Biochemist: What surface does this nanobody cover on its target, a DUF4440 domain-containing protein from Actinomycetes?

The target sequence is MSTTDRVAAGPAVDDPAVHAEVAAAFARYEAALVAGDQAVLNESFWASPDTVRFGIADHQQGIDELRAWRATQGPLDGRDTHDTRITTFGTDTAVVTTLFRYPGRPVVGRQSQTWVRMSVGWRIVSAHVSEIGSAST

The starting nanobody is EVQLQESGGGLVQAGGSLRLSCAASGSIFSTKTMGWYRQAPGKQREVVAVILSSGKAFYVDSVKGRFTISRDNAKNTVYLQMNSLKPEDTAVYYCNVWDPLTDTNLEWGKGTLVTVSS

Modelled complex:
């Protein structure tokens, strides 16, 4: 009994049902990126002045900037994601990280997103995107 | 009744410049998002630039560094300064007003033709 302590329970990690919900939301978002489906892309972000996106070369603070910026963006044809990791905490919070690449670009993209279950469904509240050279070892 | 009216279009040689204006009649307010769109013959209308009530601006990649959107809230006017014009910029240019609270388009202008000759 020496290894059993009374510890306050943290949130459940990776509940299978919660994980499946986030995976579906992320897949819908990624398909919309490829297709340039701006309605789905805008819906996926939290409609708040506190939502933030850090891009490779820019950033947007709040949903108004996000929507205005998104209107100027086109489809991301040929986007290939891999090594996607989803971790859920309790029923309402998740982190999604993925690598991504475009054909012919000598860089690896990295995307980190925080998802929260809002009253209207899962929404991205924070996103960060960066690139690193593919020759890096 | 609110109407948007574009002006400043015309014929210009490649490499030249034009400044478009979009004046609002009625109550276009400093709280709205304004934009410029264009439609080339046989193509769908596409976004060119968007400006928030804060003055922060966003551009489609094909015009970044060449076009500048600005606004003068005292005159209820949005501008598009177009530099280094290319034949591919030939289109009818429209302004619009967008309500950020409802995320909806409120009104379109009637358009002004820009023709860029090679």
């Amino acid at each position: 009994m020496s290894t059993t302590d009374r510890v306050a329970a943290g949130p459940a990690v990776d509940d299978p049902a919660v994980h499946a919900e986030v995976a579906a939301a992320f897949a819908r978002y990624e398909a919309a990126l490829v297709a340039g489906d701006q309605a789905v892309l805008n819906e996926s972000f939290w409609a708040s002045p506190d939502t933030v996106r850090f891009g490779i070369a820019d950033h947007q603070q709040g949903i108004d900037e996000l929507r205005a910026w998104r209107a100027t963006q086109g489809p991301l044809d040929g986007r290939d994601t891999h090594d996607t990791r989803i971790t859920t905490f309790g029923t309402d919070t998740a982190v999604v990280t993925t690598l991504f690449r475009y054909p012919g670009r000598p860089v690896v993209g990295r995307q980190s997103q925080t998802w929260v279950r809002m009253s209207v469904g899962w929404r991205i509240v924070s996103a960060h995107v960066s690139e690193i050279g593919s020759a890096s070892t | 009744e609110v109407q948007l009216q574009e002006s400043g279009g015309g014929l210009v040689q490649a490499g030249g410049s034009l400044r478009l204006s979009c004046a609002a009649s009625g109550s276009i307010f400093s709280t709205k998002t304004m934009g410029w769109y264009r439609q080339a013959p046989g193509k769908q209308r596409e976004v060119v630039a968007v400006i928030l009530s804060s003055g922060k601006a966003f551009y489609v990649d094909s015009v970044k560094g060449r076009f500048t959107i600005s606004r003068d809230n005292a005159k209820n006017t949005v501008y598009l300064q177009m530099n280094s014009l290319k034949p591919e910029d030939t289109a009818v240019y429209y302004c619009n007003v967008w309500d950020p609270l409802t995320d909806t388009n409120l009104e379109w202008g009637k358009g002004t033709l820009v023709t860029v000759s090679s």

Structural biologist: Mainly a helical face, where charged Glu65 and Arg67 lie beside Ala68, Trp69 and Thr72. Numbering is sequential along each chain, with no antibody scheme. All the structures and binding effects here come from computation rather than measurement. Each step is compared with the parent sequence, the best design up to that point.

Biochemist: What does the first step, K56S, do?

Structural biologist: The binder's Lys56, in CDR2, forms a salt bridge with the target's Glu65. The predicted effect is strongly negative, and no reliable binding pose emerges. Serine probably lacks the reach and charge to hold that carboxylate.

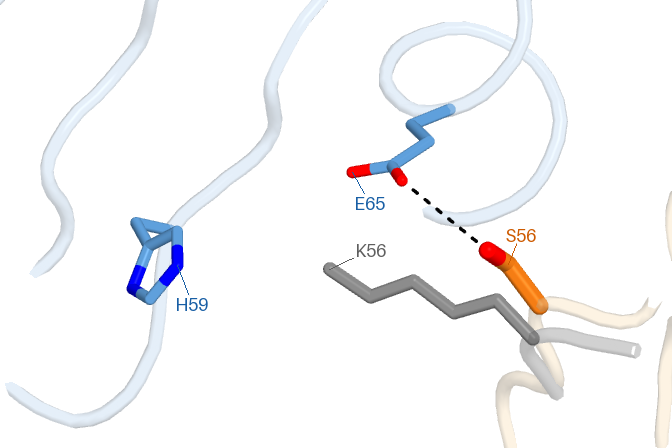
K56S beside the target's His59 and Glu65, with the old side chain gray, the new one orange and target residues blue. These views use one predicted model apiece and draw its polar contacts as dashes; the text goes by what most predictions agree on, which may be fewer bonds.

Biochemist: And F58W?

Structural biologist: Phe58, also in CDR2, rests against the target's Glu65, Ala68 and Trp69. Tryptophan brings a large predicted loss, leaving the complex uncertain. Its double ring may not fit the space that phenylalanine occupies.

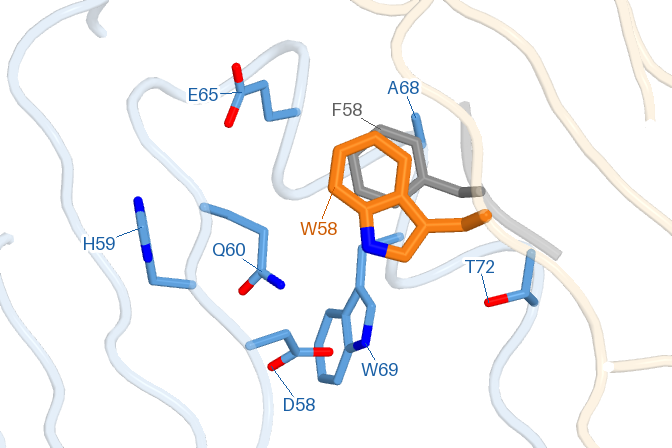
F58W with the target's Glu65, Ala68 and Trp69.

Biochemist: What about T31S/K56R?

Structural biologist: Thr31, in CDR1, has no persistent target contact, while Lys56 pairs with Glu65. The predicted effect is positive, and both mutations enter the parent sequence. Ser31 makes no lasting contact either. Arg56 keeps the salt bridge and hydrogen-bonds to the backbone of the target's His59, on a strand. The binder's Phe58 also picks up Gln60, and its Trp98 picks up Ala68. Arginine's branched tip plausibly serves two partners at once, but neither mutation can be credited separately.

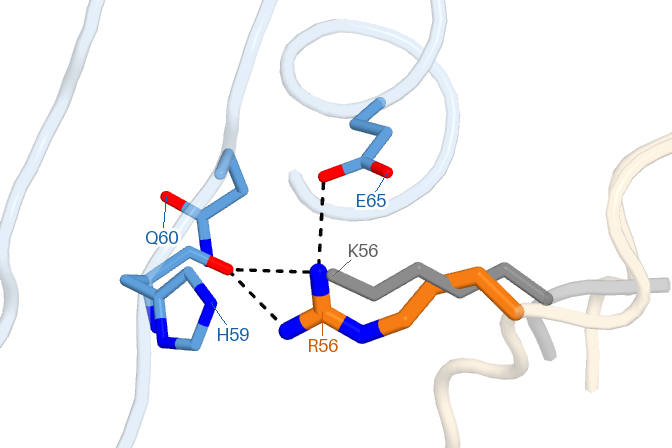
K56R with the target's His59, Gln60 and Glu65.

Biochemist: How does F58L/D103A fare?

Structural biologist: Phe58 now lies against the target's Gln60, Glu65, Ala68 and Trp69, and Asp103, in CDR3, only grazes Asn42 and Arg67. The pair gives a large predicted loss, with no dependable pose. Losing the ring's broad surface may matter, though the aspartate's removal could contribute.

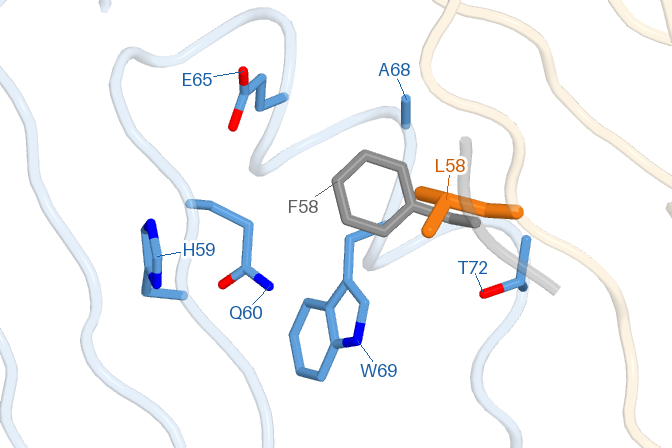
F58L with the target's Gln60, Glu65, Ala68 and Trp69.

Biochemist: And F58V/Y59Q?

Structural biologist: Phe58 has those same partners, and its CDR2 neighbour Tyr59 brushes the target's Thr72 and Gln73. The predicted effect is strongly negative, and the nanobody's placement becomes unclear. Valine may be too short to cover the helix, but two aromatic rings disappear together here.

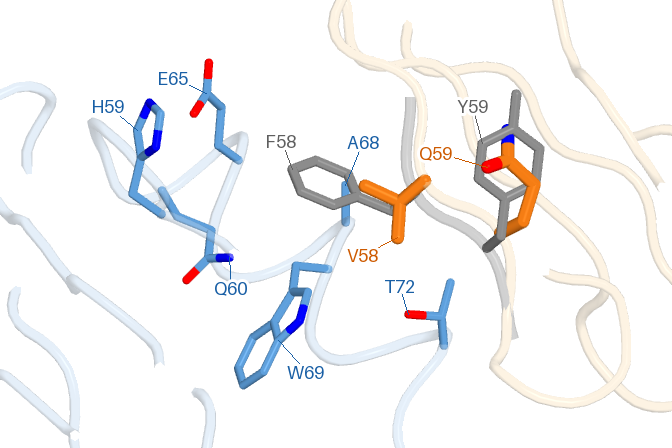
F58V/Y59Q laid onto the parent's pose, near the target's Glu65, Ala68, Trp69 and Thr72.

Biochemist: What happens with V50G?

Structural biologist: The binder's Val50, in CDR2, sits against the target's Ala68. A large predicted loss follows, without a credible pose. Alanine protrudes so little that the binder probably has to supply the hydrophobic bulk, and glycine supplies none.

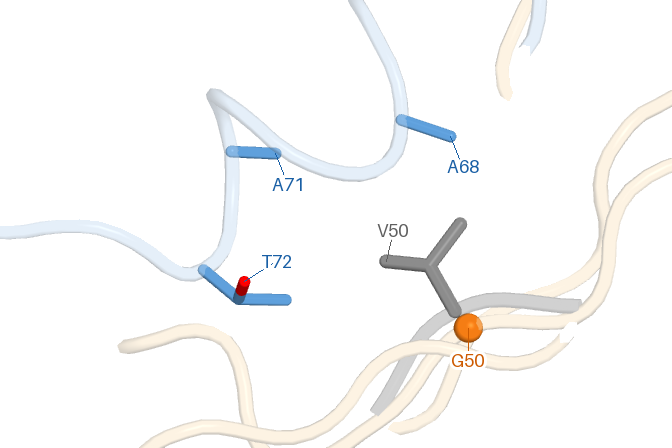
V50G laid onto the parent's pose, near the target's Ala68, Ala71 and Thr72.

Biochemist: What does R56N do?

Structural biologist: Arg56 links the target's Glu65 and His59 backbone. With asparagine, the predicted effect is strongly negative and the binding geometry unresolved. Like serine, it is polar but short and neutral, which suggests this position needs length and positive charge.

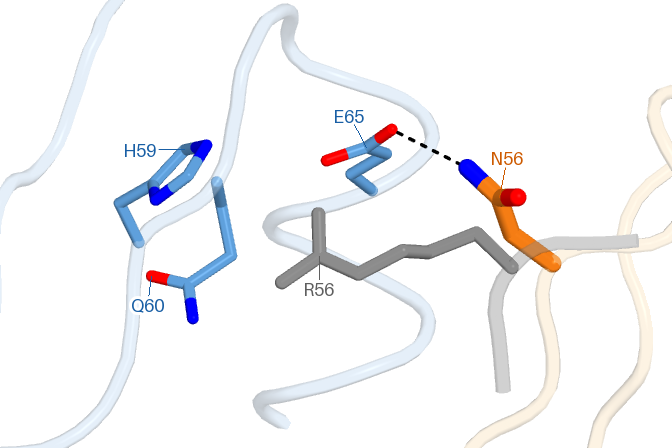
R56N with the target's His59, Gln60 and Glu65.

Biochemist: How about V50A/P100I?

Structural biologist: Val50 meets the target's Ala68, and Pro100, in CDR3, leans on Asp64. This is a large predicted loss, with no trustworthy arrangement of the chains. Alanine may leave a gap, or removing proline may loosen the loop; the step cannot separate them.

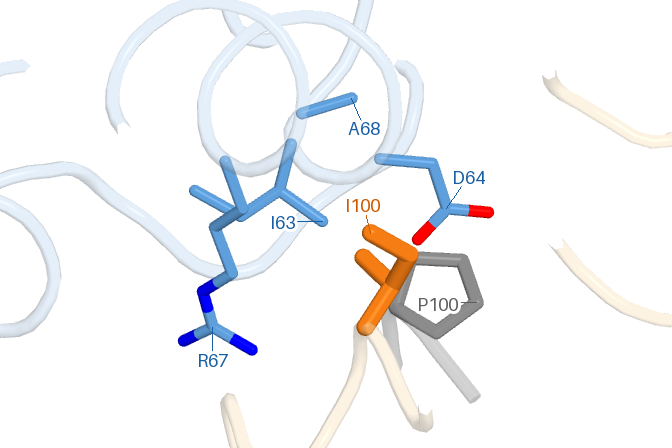
P100I with the target's Ile63, Asp64, Arg67 and Ala68.

Biochemist: And L52Y/L101Y?

Structural biologist: Leu52, in CDR2, nestles against the target's Asp64, Glu65 and Ala68, while Leu101, in CDR3, skims Asp64 and Arg67. The predicted effect is strongly negative, with no convincing pose. Leu52 is the more closely surrounded, so crowding there is one possibility.

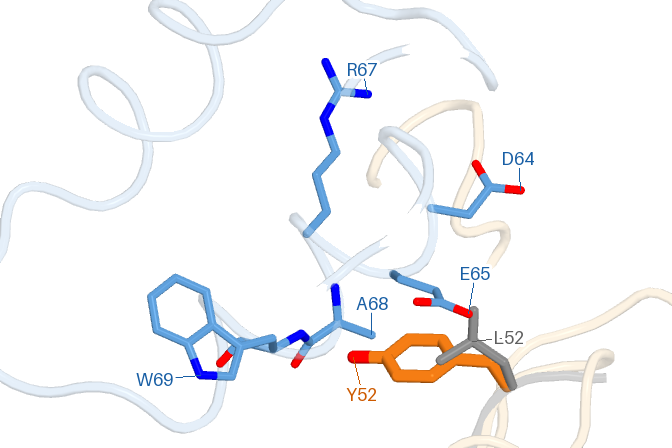
L52Y laid onto the parent's pose, near the target's Asp64, Glu65 and Ala68.

Biochemist: What about L101Y alone?

Structural biologist: Leu101 again starts with only glancing contact at Asp64 and Arg67. This time there is a predicted gain, and the mutation joins the parent sequence. Tyr101 lies against the target's Ile63 and Asp64 and makes a backbone hydrogen bond to Arg67, while the binder's Asp103 settles against Asn42. The ring seems to cover surface that leucine misses. That also points to L52Y as the cause of the previous loss.

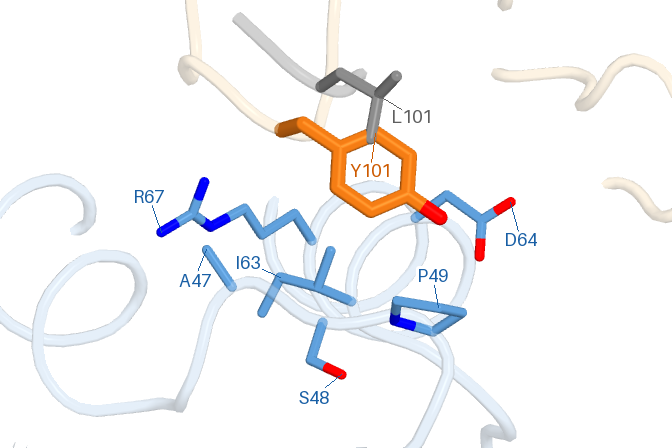
L101Y with the target's Ser48, Pro49, Ile63, Asp64 and Arg67.

Biochemist: What does D103E change?

Structural biologist: Asp103 now touches the target's Asn42 and hydrogen-bonds to it. Lengthening it has a negative predicted effect. Glu103 keeps the hydrogen bond, trades packing on Asn42 for Arg67, and forms a salt bridge with that arginine. Those contacts don't readily explain the loss.

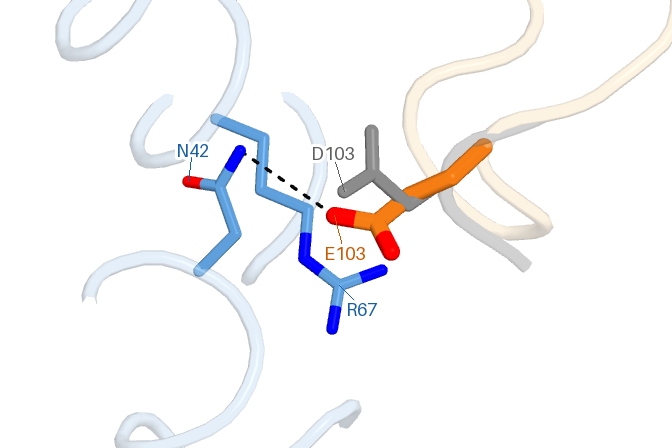
D103E with the target's Asn42 and Arg67.

Biochemist: And P100K?

Structural biologist: Pro100 rests on the target's Asp64, and its backbone hydrogen-bonds to Arg67. The result is a large predicted loss. Lys100 keeps both contacts and adds a salt bridge to Asp64. Elsewhere, the binder's Tyr59 and Val60 engage Thr72, and Trp98 reaches Ala71, but Tyr101 comes off Ile63 and Asp103 no longer packs against Asn42. Proline's rigidity may hold CDR3 in shape, which would fit the isoleucine variant too.

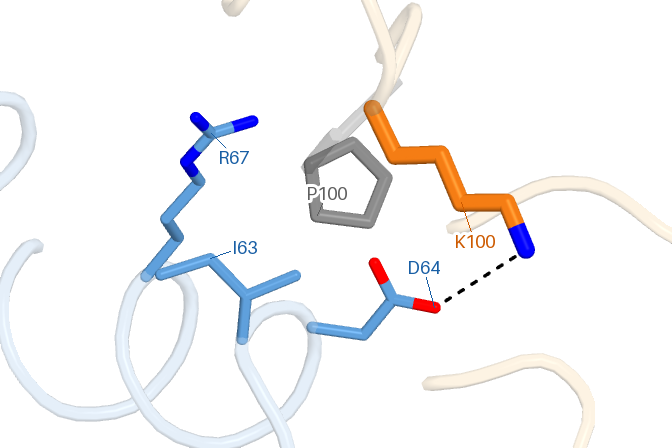
P100K with the target's Ile63, Asp64 and Arg67.

Biochemist: How does L52W fare?

Structural biologist: Leu52 still contacts the target's Asp64, Glu65 and Ala68. Tryptophan's predicted effect is strongly negative, and no pose can be assigned with confidence. As with tyrosine, a big ring probably crowds the helix.

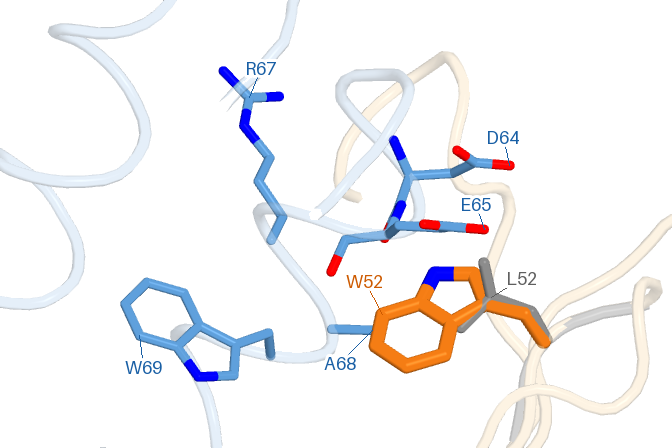
L52W laid onto the parent's pose, near the target's Asp64, Glu65 and Ala68.

Biochemist: What about F58L by itself?

Structural biologist: In this parent, Phe58 covers the target's Glu65, Ala68 and Trp69. The mutation produces a large predicted loss. Leu58 retains Ala68 and Trp69 but lets go of Glu65, while the binder's Val60 gains Thr72 and Asp103 gains Arg67. With both larger and smaller replacements losing, phenylalanine's size and flat shape seem to matter.

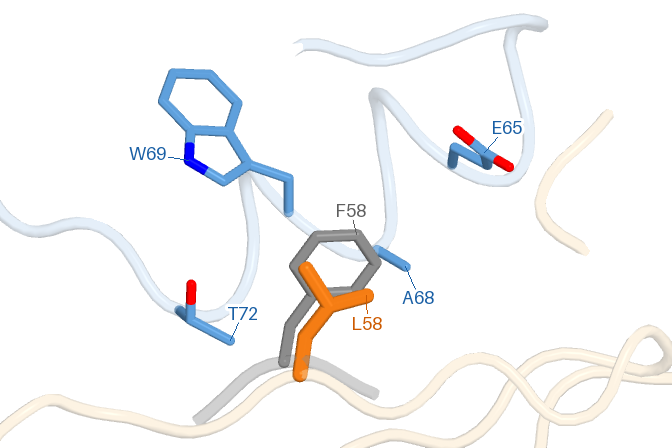
F58L with the target's Glu65, Ala68, Trp69 and Thr72.

Biochemist: And T33V?

Structural biologist: Thr33, in CDR1, makes no consistent contact with the target. The predicted effect is positive, so the mutation is kept. Val33 packs against the target's Ala68; swapping a hydroxyl for a methyl likely suits that nonpolar spot without adding much bulk. The binder's Val60 gains Thr72 and Asp103 gains Arg67, while Phe58 loses Glu65. The same shifts accompany F58L, so they probably decide neither outcome.

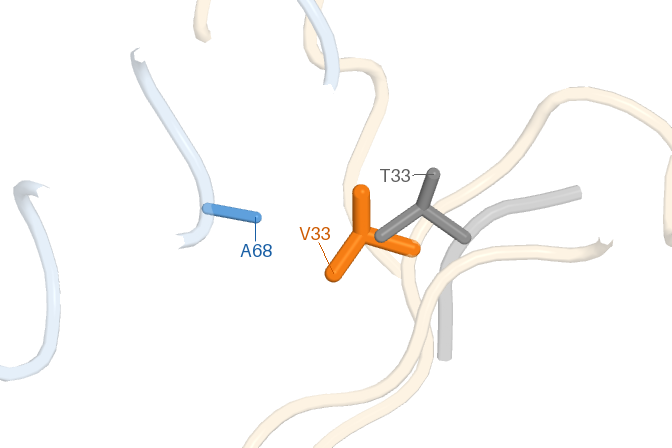
T33V with the target's Ala68.

Biochemist: Which design is best overall?

Structural biologist: The one carrying T31S/T33V/K56R/L101Y, which has a confidently modelled interface and a large predicted gain over the start.

Its sequence is EVQLQESGGGLVQAGGSLRLSCAASGSIFSSKVMGWYRQAPGKQREVVAVILSSGRAFYVDSVKGRFTISRDNAKNTVYLQMNSLKPEDTAVYYCNVWDPYTDTNLEWGKGTLVTVSS

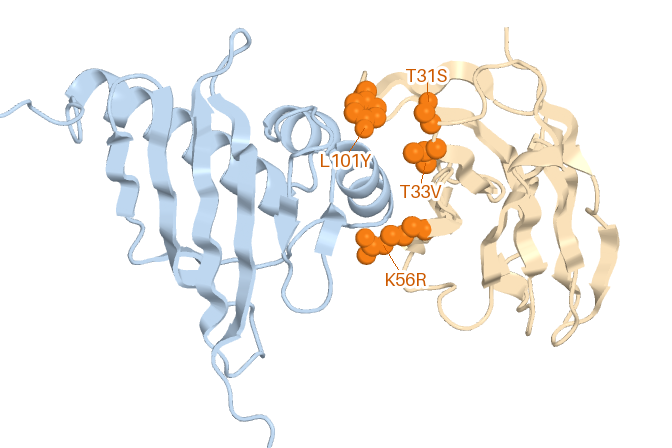
The final complex, with the target pale blue, the binder pale orange and the side chains that differ from the start as orange spheres.

Biochemist: So what does this target want from a binder?

Structural biologist: The predictions favor a closely fitted hydrophobic cluster around the target's Ala68, formed by the binder's Val33, Val50, Leu52, Phe58 and Trp98. Phe58 also covers Trp69, and the framework's Val47 and Val60 meet Thr72.

Beside that cluster, they favor a long, positively charged side chain at binder position 56, where arginine reaches both Glu65 and the His59 backbone. In CDR3, they favor proline at 100 against Asp64, aspartate at 103 beside Asn42 and Arg67, and tyrosine at 101, which in the final model lies against Ile63 and the target's Ser48 and Pro49 loop.

They disfavor trimming Val50, putting large rings at 52, resizing Phe58, and placing short neutral residues at 56. They also argue against judging a mutation by charge pairing alone, since Lys100 and Glu103 each add a salt bridge and still give a predicted loss.